# A nanobody against an archaeal HMG-CoA reductase

The surface this nanobody covers on hydroxymethylglutaryl-CoA reductase from Desulfurococcaceae is built from the N-terminus of the target sequence, the helix that follows it, and neighbouring loops and strand residues. Every structure and outcome described here is computed, and none is measured.

Target: MSVPAIILRRLYVKKSLKNNETGFQFSLKNVLADASLSKPLEITIDDKPVPLDKITLESDSKTILNKDISDTNPVDFALNTLVTIRIEGIRLEPGEHKIVISAVSKEYGPIKFDIKDVVS

Starting nanobody: QVQLVESGGGLVQPGGSLRLSCAASGFNLRNYAMTWVRQAPGKGPEWIAVIFPREPPERTDSTKGRFTISRDNAKNTLYLQMTSLKPEDTALYYCAKFGGRGEPPFYRGPGTQVTVSS

Here is the predicted structure of the unmutated complex.
Amino acid sequence: MSVPAIILRRLYVKKSLKNNETGFQFSLKNVLADASLSKPLEITIDDKPVPLDKITLESDSKTILNKDISDTNPVDFALNTLVTIRIEGIRLEPGEHKIVISAVSKEYGPIKFDIKDVVS
Amino acid sequence: QVQLVESGGGLVQPGGSLRLSCAASGFNLRNYAMTWVRQAPGKGPEWIAVIFPREPPERTDSTKGRFTISRDNAKNTLYLQMTSLKPEDTALYYCAKFGGRGEPPFYRGPGTQVTVSS
């Protein structure tokens, strides 16, 4: 039984979508359960895939390269942890954007959800 | 030991109301996301509602606001208030807790049957 997108959307931190000096970013807060990511995140922005190696994850001053996430190098996403997803090389136009996030958890398997937010 | 026990189901007529309860033991319900799931005969499970730690009662999008998930932390009990019941709501209803690392993905109770029929 997979966790449905409507529940997974609650991980998204509303109004966290913004441009930064190298691209853009948004944040997720784990409000569901301790989990381990076992494959690189796959992200699309406005139906365009982001290269896996242009994504980094930041949590508690740690920086994790998305491309390095694997079964043997998993990333812990503990309950109540905030993670900021940074995407290099793409700046967003003002207005609303759609992001699709796909991940694989050791505990829960594949998860996928989409969000819409306005660049702040 | 995590244990969840549902109650409050039964036979009701269309348009009626029921309140389902989920008594939790072995953990403090206030610290975890809790969910209601239903399963009708011959169908897959359907996630009805989720409530997160420290959140107030919430109407459910999946039932167009007809159901409300809530909790009473003092009684360690989760609720599903159901209104405007329809025959299509007939199902086994159970509550669930996410387990996490080193545990089963979900803990659930045996469920309580809701039957909506004239």

Numbering runs sequentially along each chain, with no antibody scheme. Each candidate is made from the running best, initially the starting nanobody, and its mutations carry forward only where stated.

## CDR3 and the charged contacts

The first candidate, with L29I, R101N and P105T, is a poorer predicted binder. In CDR3, Arg101 lies against target Asp34 and Glu107, hydrogen-bonds to the Ala35 backbone and forms a salt bridge with Asp76. The short, neutral asparagine manages only a backbone hydrogen bond to Asp34. Binder Thr105 keeps proline's backbone bond to target Tyr108, although binder Gly100 loses its own, and CDR1 position 29 makes no lasting contact. Losing the arginine is a plausible cause, but it is not isolated.

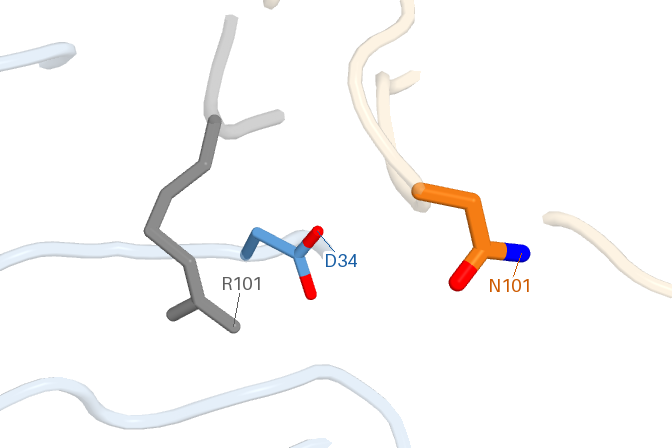
R101N beside target Asp34, with the old binder laid onto the new pose, the old side chain gray, the new one orange and the target blue. Only one of the repeated predictions is pictured each time, with dashes for its possible hydrogen bonds; the text counts only contacts that most of the models share.

Combining G99Y, R101N and F106W in CDR3 has a negative predicted effect. Tyr99 reaches target Ala33 and Asp34, but gives up glycine's backbone bond to Tyr108. Binder Asn101 has no steady partner, and neither does Trp106, where phenylalanine touched target Met1 and Tyr108. The loop seems to lose more than it gains.

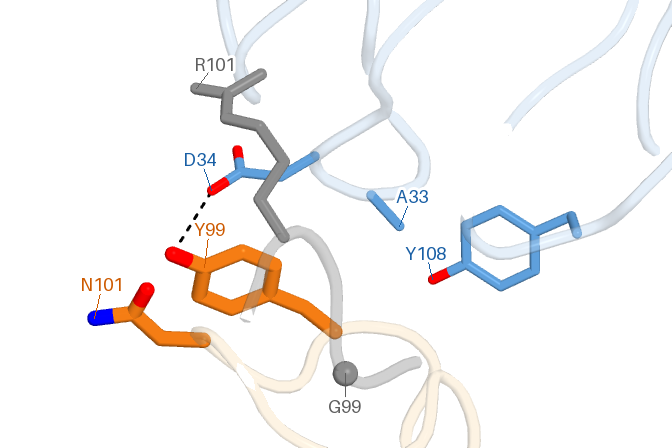
R101N and G99Y with target Ala33, Asp34 and Tyr108, the old binder laid onto the new pose.

E55Q, in CDR2, leaves predicted binding about the same. The salt bridge to target Arg10 becomes a hydrogen bond, which suggests that the charge at this position is dispensable.

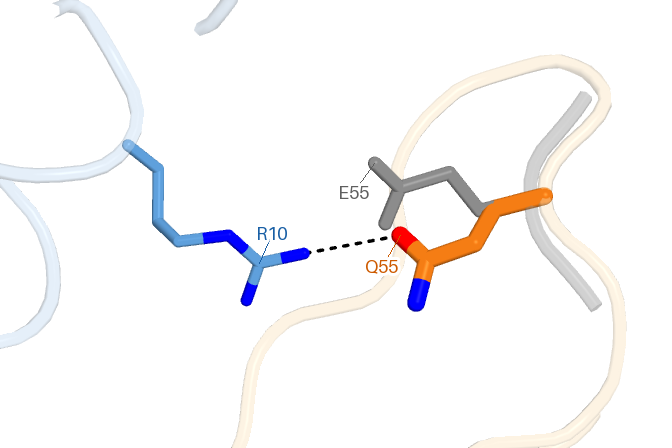
E55Q next to target Arg10.

R101Y alone is neutral in the prediction. Tyrosine gives up the salt bridge, but lies along target Asp34, Ala35 and Asp76 and hydrogen-bonds to the Ala78 backbone. Its broad ring may compensate in a way that asparagine cannot.

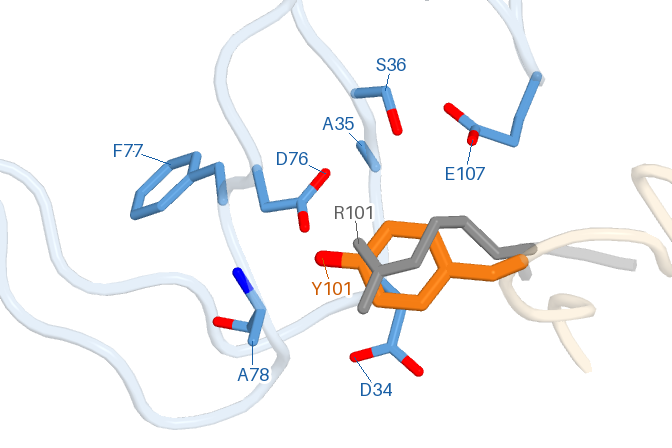
R101Y among target Asp34, Ala35, Asp76, Ala78 and Glu107.

## CDR2 and the target helix

V50Y with R101E gives a much poorer predicted binder. In CDR2, Val50 rests on target Ile7, and the bulkier tyrosine touches Ile6 too, while framework Trp47 loses its hydrogen bond to the target Ser2 backbone. Binder Glu101 only grazes target Asp34. Repulsion from that acidic patch is likely, though crowding at the helix could contribute.

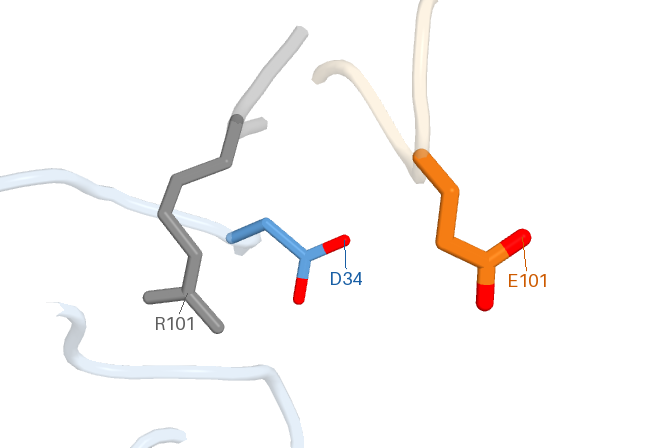
R101E near target Asp34, the old binder laid onto the new pose.

For F52E with P105I, the predicted effect is strongly negative. Binder Phe52 normally covers target Arg10, Val31 and Leu32, and binder Pro105 sits against target Tyr108. This candidate cannot be placed reliably, so its contacts are unknown. Putting a carboxylate against valine and leucine would be costly, but that is only an inference.

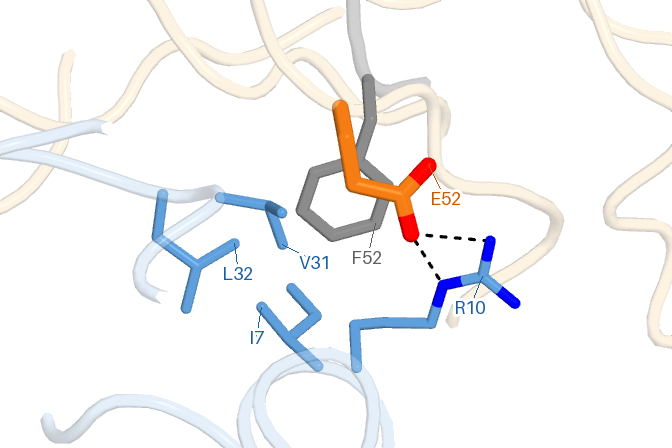
F52E with target Ile7, Arg10, Val31 and Leu32.

E58L yields a better predicted binder. This CDR2 glutamate formed a salt bridge with target Arg10, whereas leucine lies against both Ile7 and Arg10. Binder Glu55 also loses its bridge and settles against target Val31, and the backbone of binder Pro56 picks up Arg10. Nonpolar cover and a backbone hydrogen bond appear to suit the helix better than exposed ion pairs. E58L is carried forward.

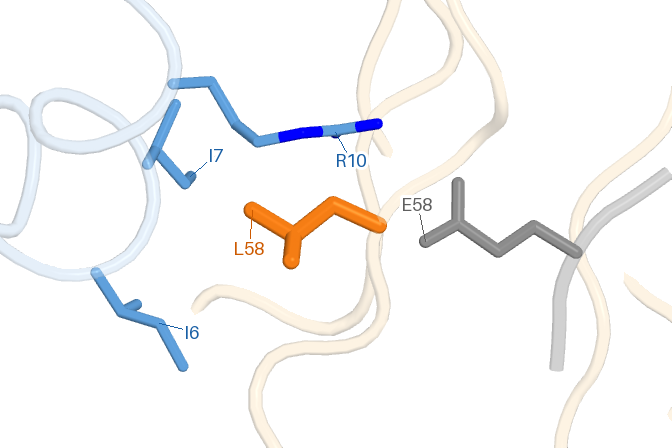
E58L with target Ile6, Ile7 and Arg10, the old binder laid onto the new pose.

## CDR1 and its neighbours

The predicted effect of N31T with P53R is positive. CDR1 position 31 only brushes target Leu79, before and after. In CDR2, Pro53 skims target Val31 and Leu79, while arginine skims Asn80. Such light contacts do not explain the gain. Both mutations join the running best.

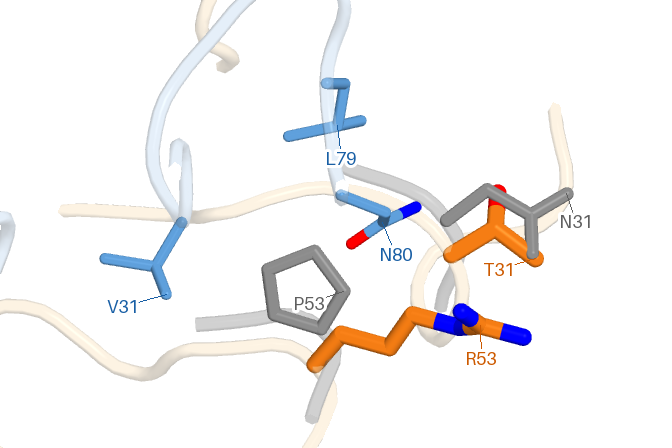
P53R and N31T near target Val31, Leu79 and Asn80.

N28T makes no appreciable difference to predicted binding. Neither side chain at this CDR1 position holds a contact with the target.

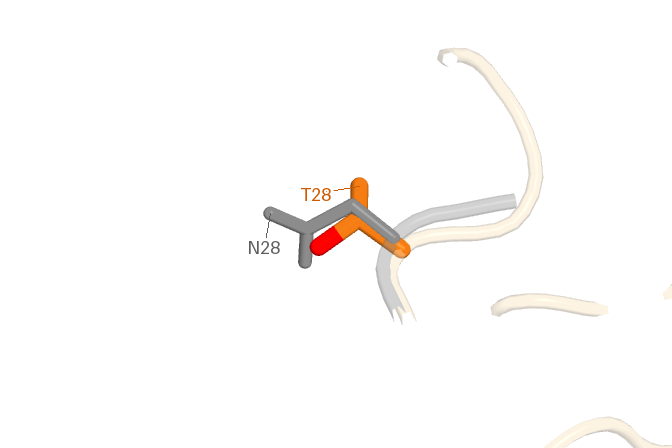
N28T, with no target residue close enough to draw.

With A33W and G99V, the candidate is a far poorer predicted binder. Binder Ala33 sits against target Leu32, and the backbone of binder Gly99 bonds to target Tyr108. No trustworthy arrangement emerges once both are enlarged. Space may be tight at either site, or CDR3 may need glycine's conformational freedom.

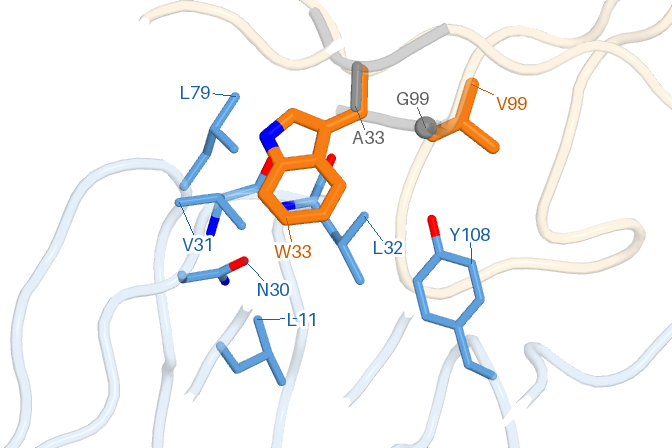
A33W and G99V laid onto the earlier pose, with target Val31, Leu32, Leu79 and Tyr108.

Pairing A33M with R101Y has a negative predicted effect. Methionine still touches target Leu32, but binder Phe52 no longer does, and binder Pro105 loses its bond to target Tyr108. Tyrosine again trades the salt bridge for contact with target Asp34, Ala35 and Asp76. Since R101Y was neutral earlier, albeit in another background, suspicion falls on the extra bulk at position 33.

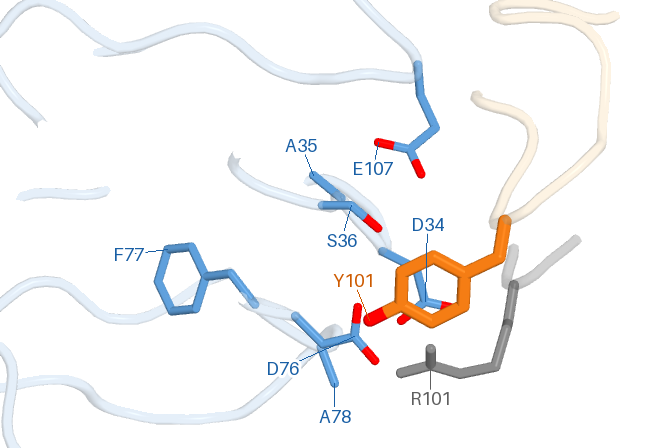
R101Y beside target Asp34, Ala35 and Asp76.

T31W, P56E and P57D together make a poorer predicted binder. Tryptophan, like threonine, hardly reaches target Leu79. Both CDR2 prolines offered backbone hydrogen bonds to target Arg10; now binder Glu56 forms a salt bridge with it and Asp57 makes only glancing contact. The prolines may hold the loop in a useful shape that an ion pair cannot replace.

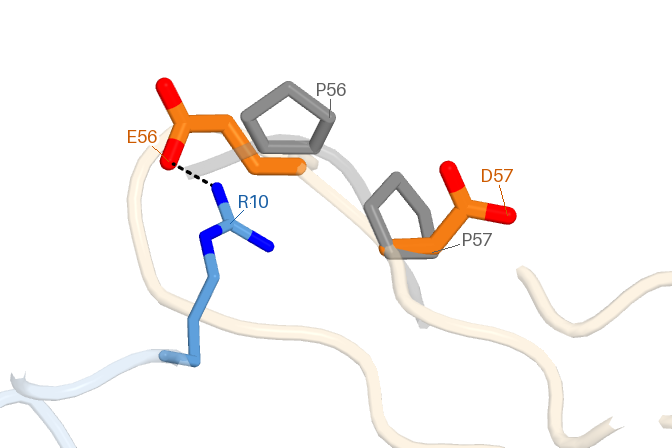
P56E and P57D around target Arg10.

Y32L with F52Y also comes out negative in the prediction. In CDR1, Tyr32 leans on target Leu79, which the shorter leucine scarcely meets. Binder Tyr52 retains phenylalanine's contacts and adds a hydrogen bond to the target Ile7 backbone. Either the lost CDR1 contact or the cost of burying a hydroxyl could outweigh that bond.

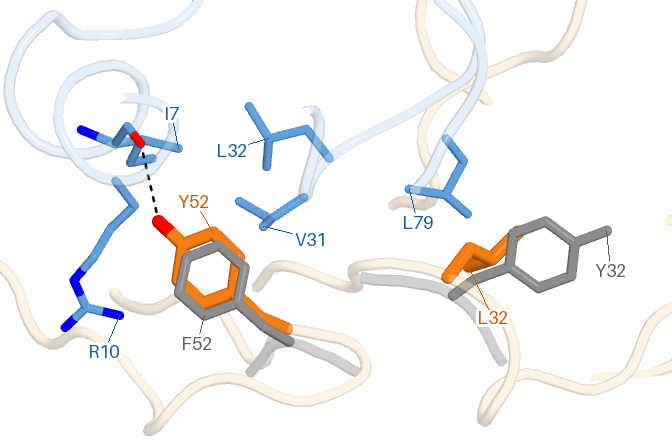
F52Y and Y32L with target Ile7, Arg10, Val31, Leu32 and Leu79.

## CDR3 and the target's N-terminal end

F98M, G100Y and P105Y have a strongly negative predicted effect. Locally little changes: binder Met98 still meets target Leu32, Ala33 and Tyr108, position 100 still grazes Asp34, and binder Tyr105 keeps target Tyr108 while adding Glu107. Elsewhere, however, binder Phe52 leaves target Leu32, Gly99 loses its bond to target Tyr108, and Arg101 its bridge to target Asp76. The loop may be sitting differently, at its neighbours' expense.

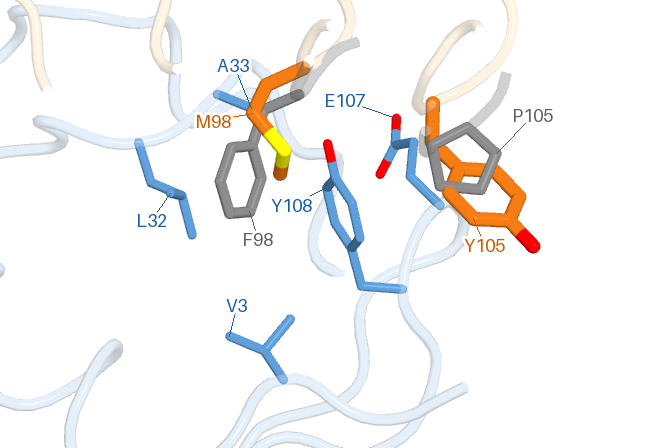
F98M and P105Y with target Leu32, Ala33, Glu107 and Tyr108.

The candidate carrying L29I, G100R and F106L is a better predicted binder. Position 29 still has no steady contact, binder Arg100 lightly touches target Leu79 as well as Asp34, and Leu106 gives up phenylalanine's hold on target Met1 and Tyr108 for a faint touch on Met1. The benefit may be indirect: binder Gly99 gains a backbone-to-backbone bond with target Asp34, Arg53 meets target Leu79, and Pro105 reaches target Glu107. All three mutations are carried forward, with none individually credited.

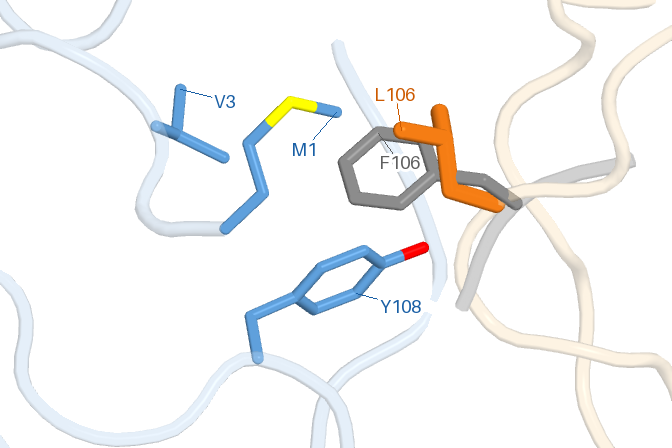
F106L near target Met1, Val3 and Tyr108.

L58Y, R100I and L106H produce a much poorer predicted binder. Binder Leu58 by now spans target Ile6, Ile7 and Arg10, and tyrosine keeps only the isoleucines. Positions 100 and 106 remain marginal contacts, but hydrogen bonds disappear from binder Trp47 to target Ser2 and from binder Gly99 to target Asp34. A rigid ring may fit the helix less well, though the mutations cannot be separated.

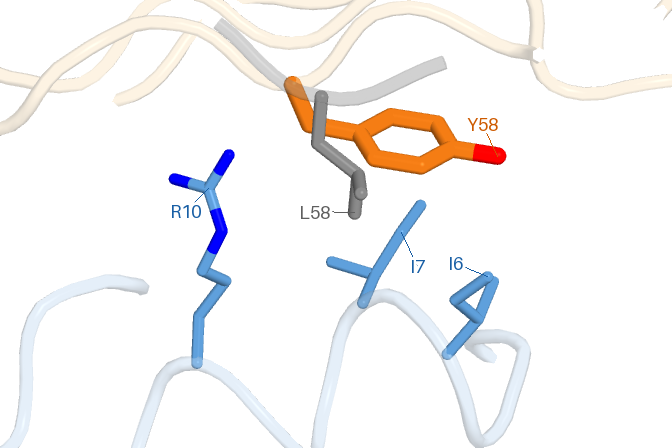
L58Y against target Ile6, Ile7 and Arg10.

## The whole interface

The best design overall carries L29I, N31T, P53R, E58L, G100R and F106L. It is a far better predicted binder than the start, and its interface is modelled with confidence.

Final nanobody: QVQLVESGGGLVQPGGSLRLSCAASGFNIRTYAMTWVRQAPGKGPEWIAVIFRREPPLRTDSTKGRFTISRDNAKNTLYLQMTSLKPEDTALYYCAKFGRRGEPPLYRGPGTQVTVSS

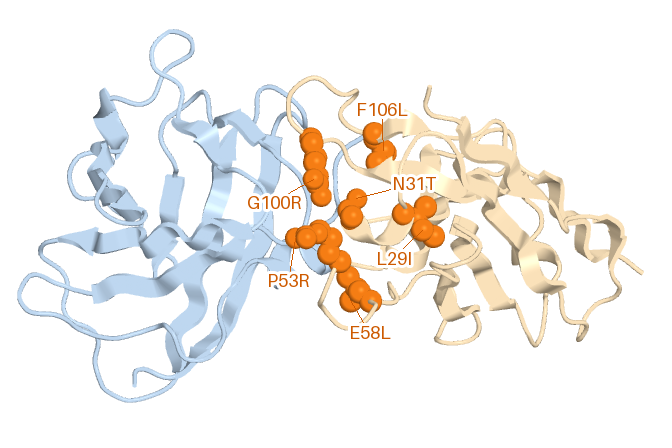
The final complex, with the target pale blue, the binder pale orange and side chains that differ from the start as orange spheres.

The predictions favor nonpolar cover for the target's N-terminus and helix, supplied by binder Pro45, Trp47, Val50 and Leu58, the last being the only gain traced to a single mutation. Target Arg10 is well served by the backbone of binder Pro56 and Pro57. Around target Leu32, the favored binder residues are aromatic Phe52 and Phe98 and a small Ala33. In CDR3, Gly99 and Pro105 provide backbone bonds to target Tyr108, and position 101 suits arginine, or in the starting background tyrosine, reaching toward target Asp76.

The warnings come from combined mutations and are less certain. The predictions disfavor acids at binder positions 52 and 101, a short side chain at 101, bulk at 33 and 99, and replacing the prolines at 56 and 57. A new local contact offers little when established ones are lost around it.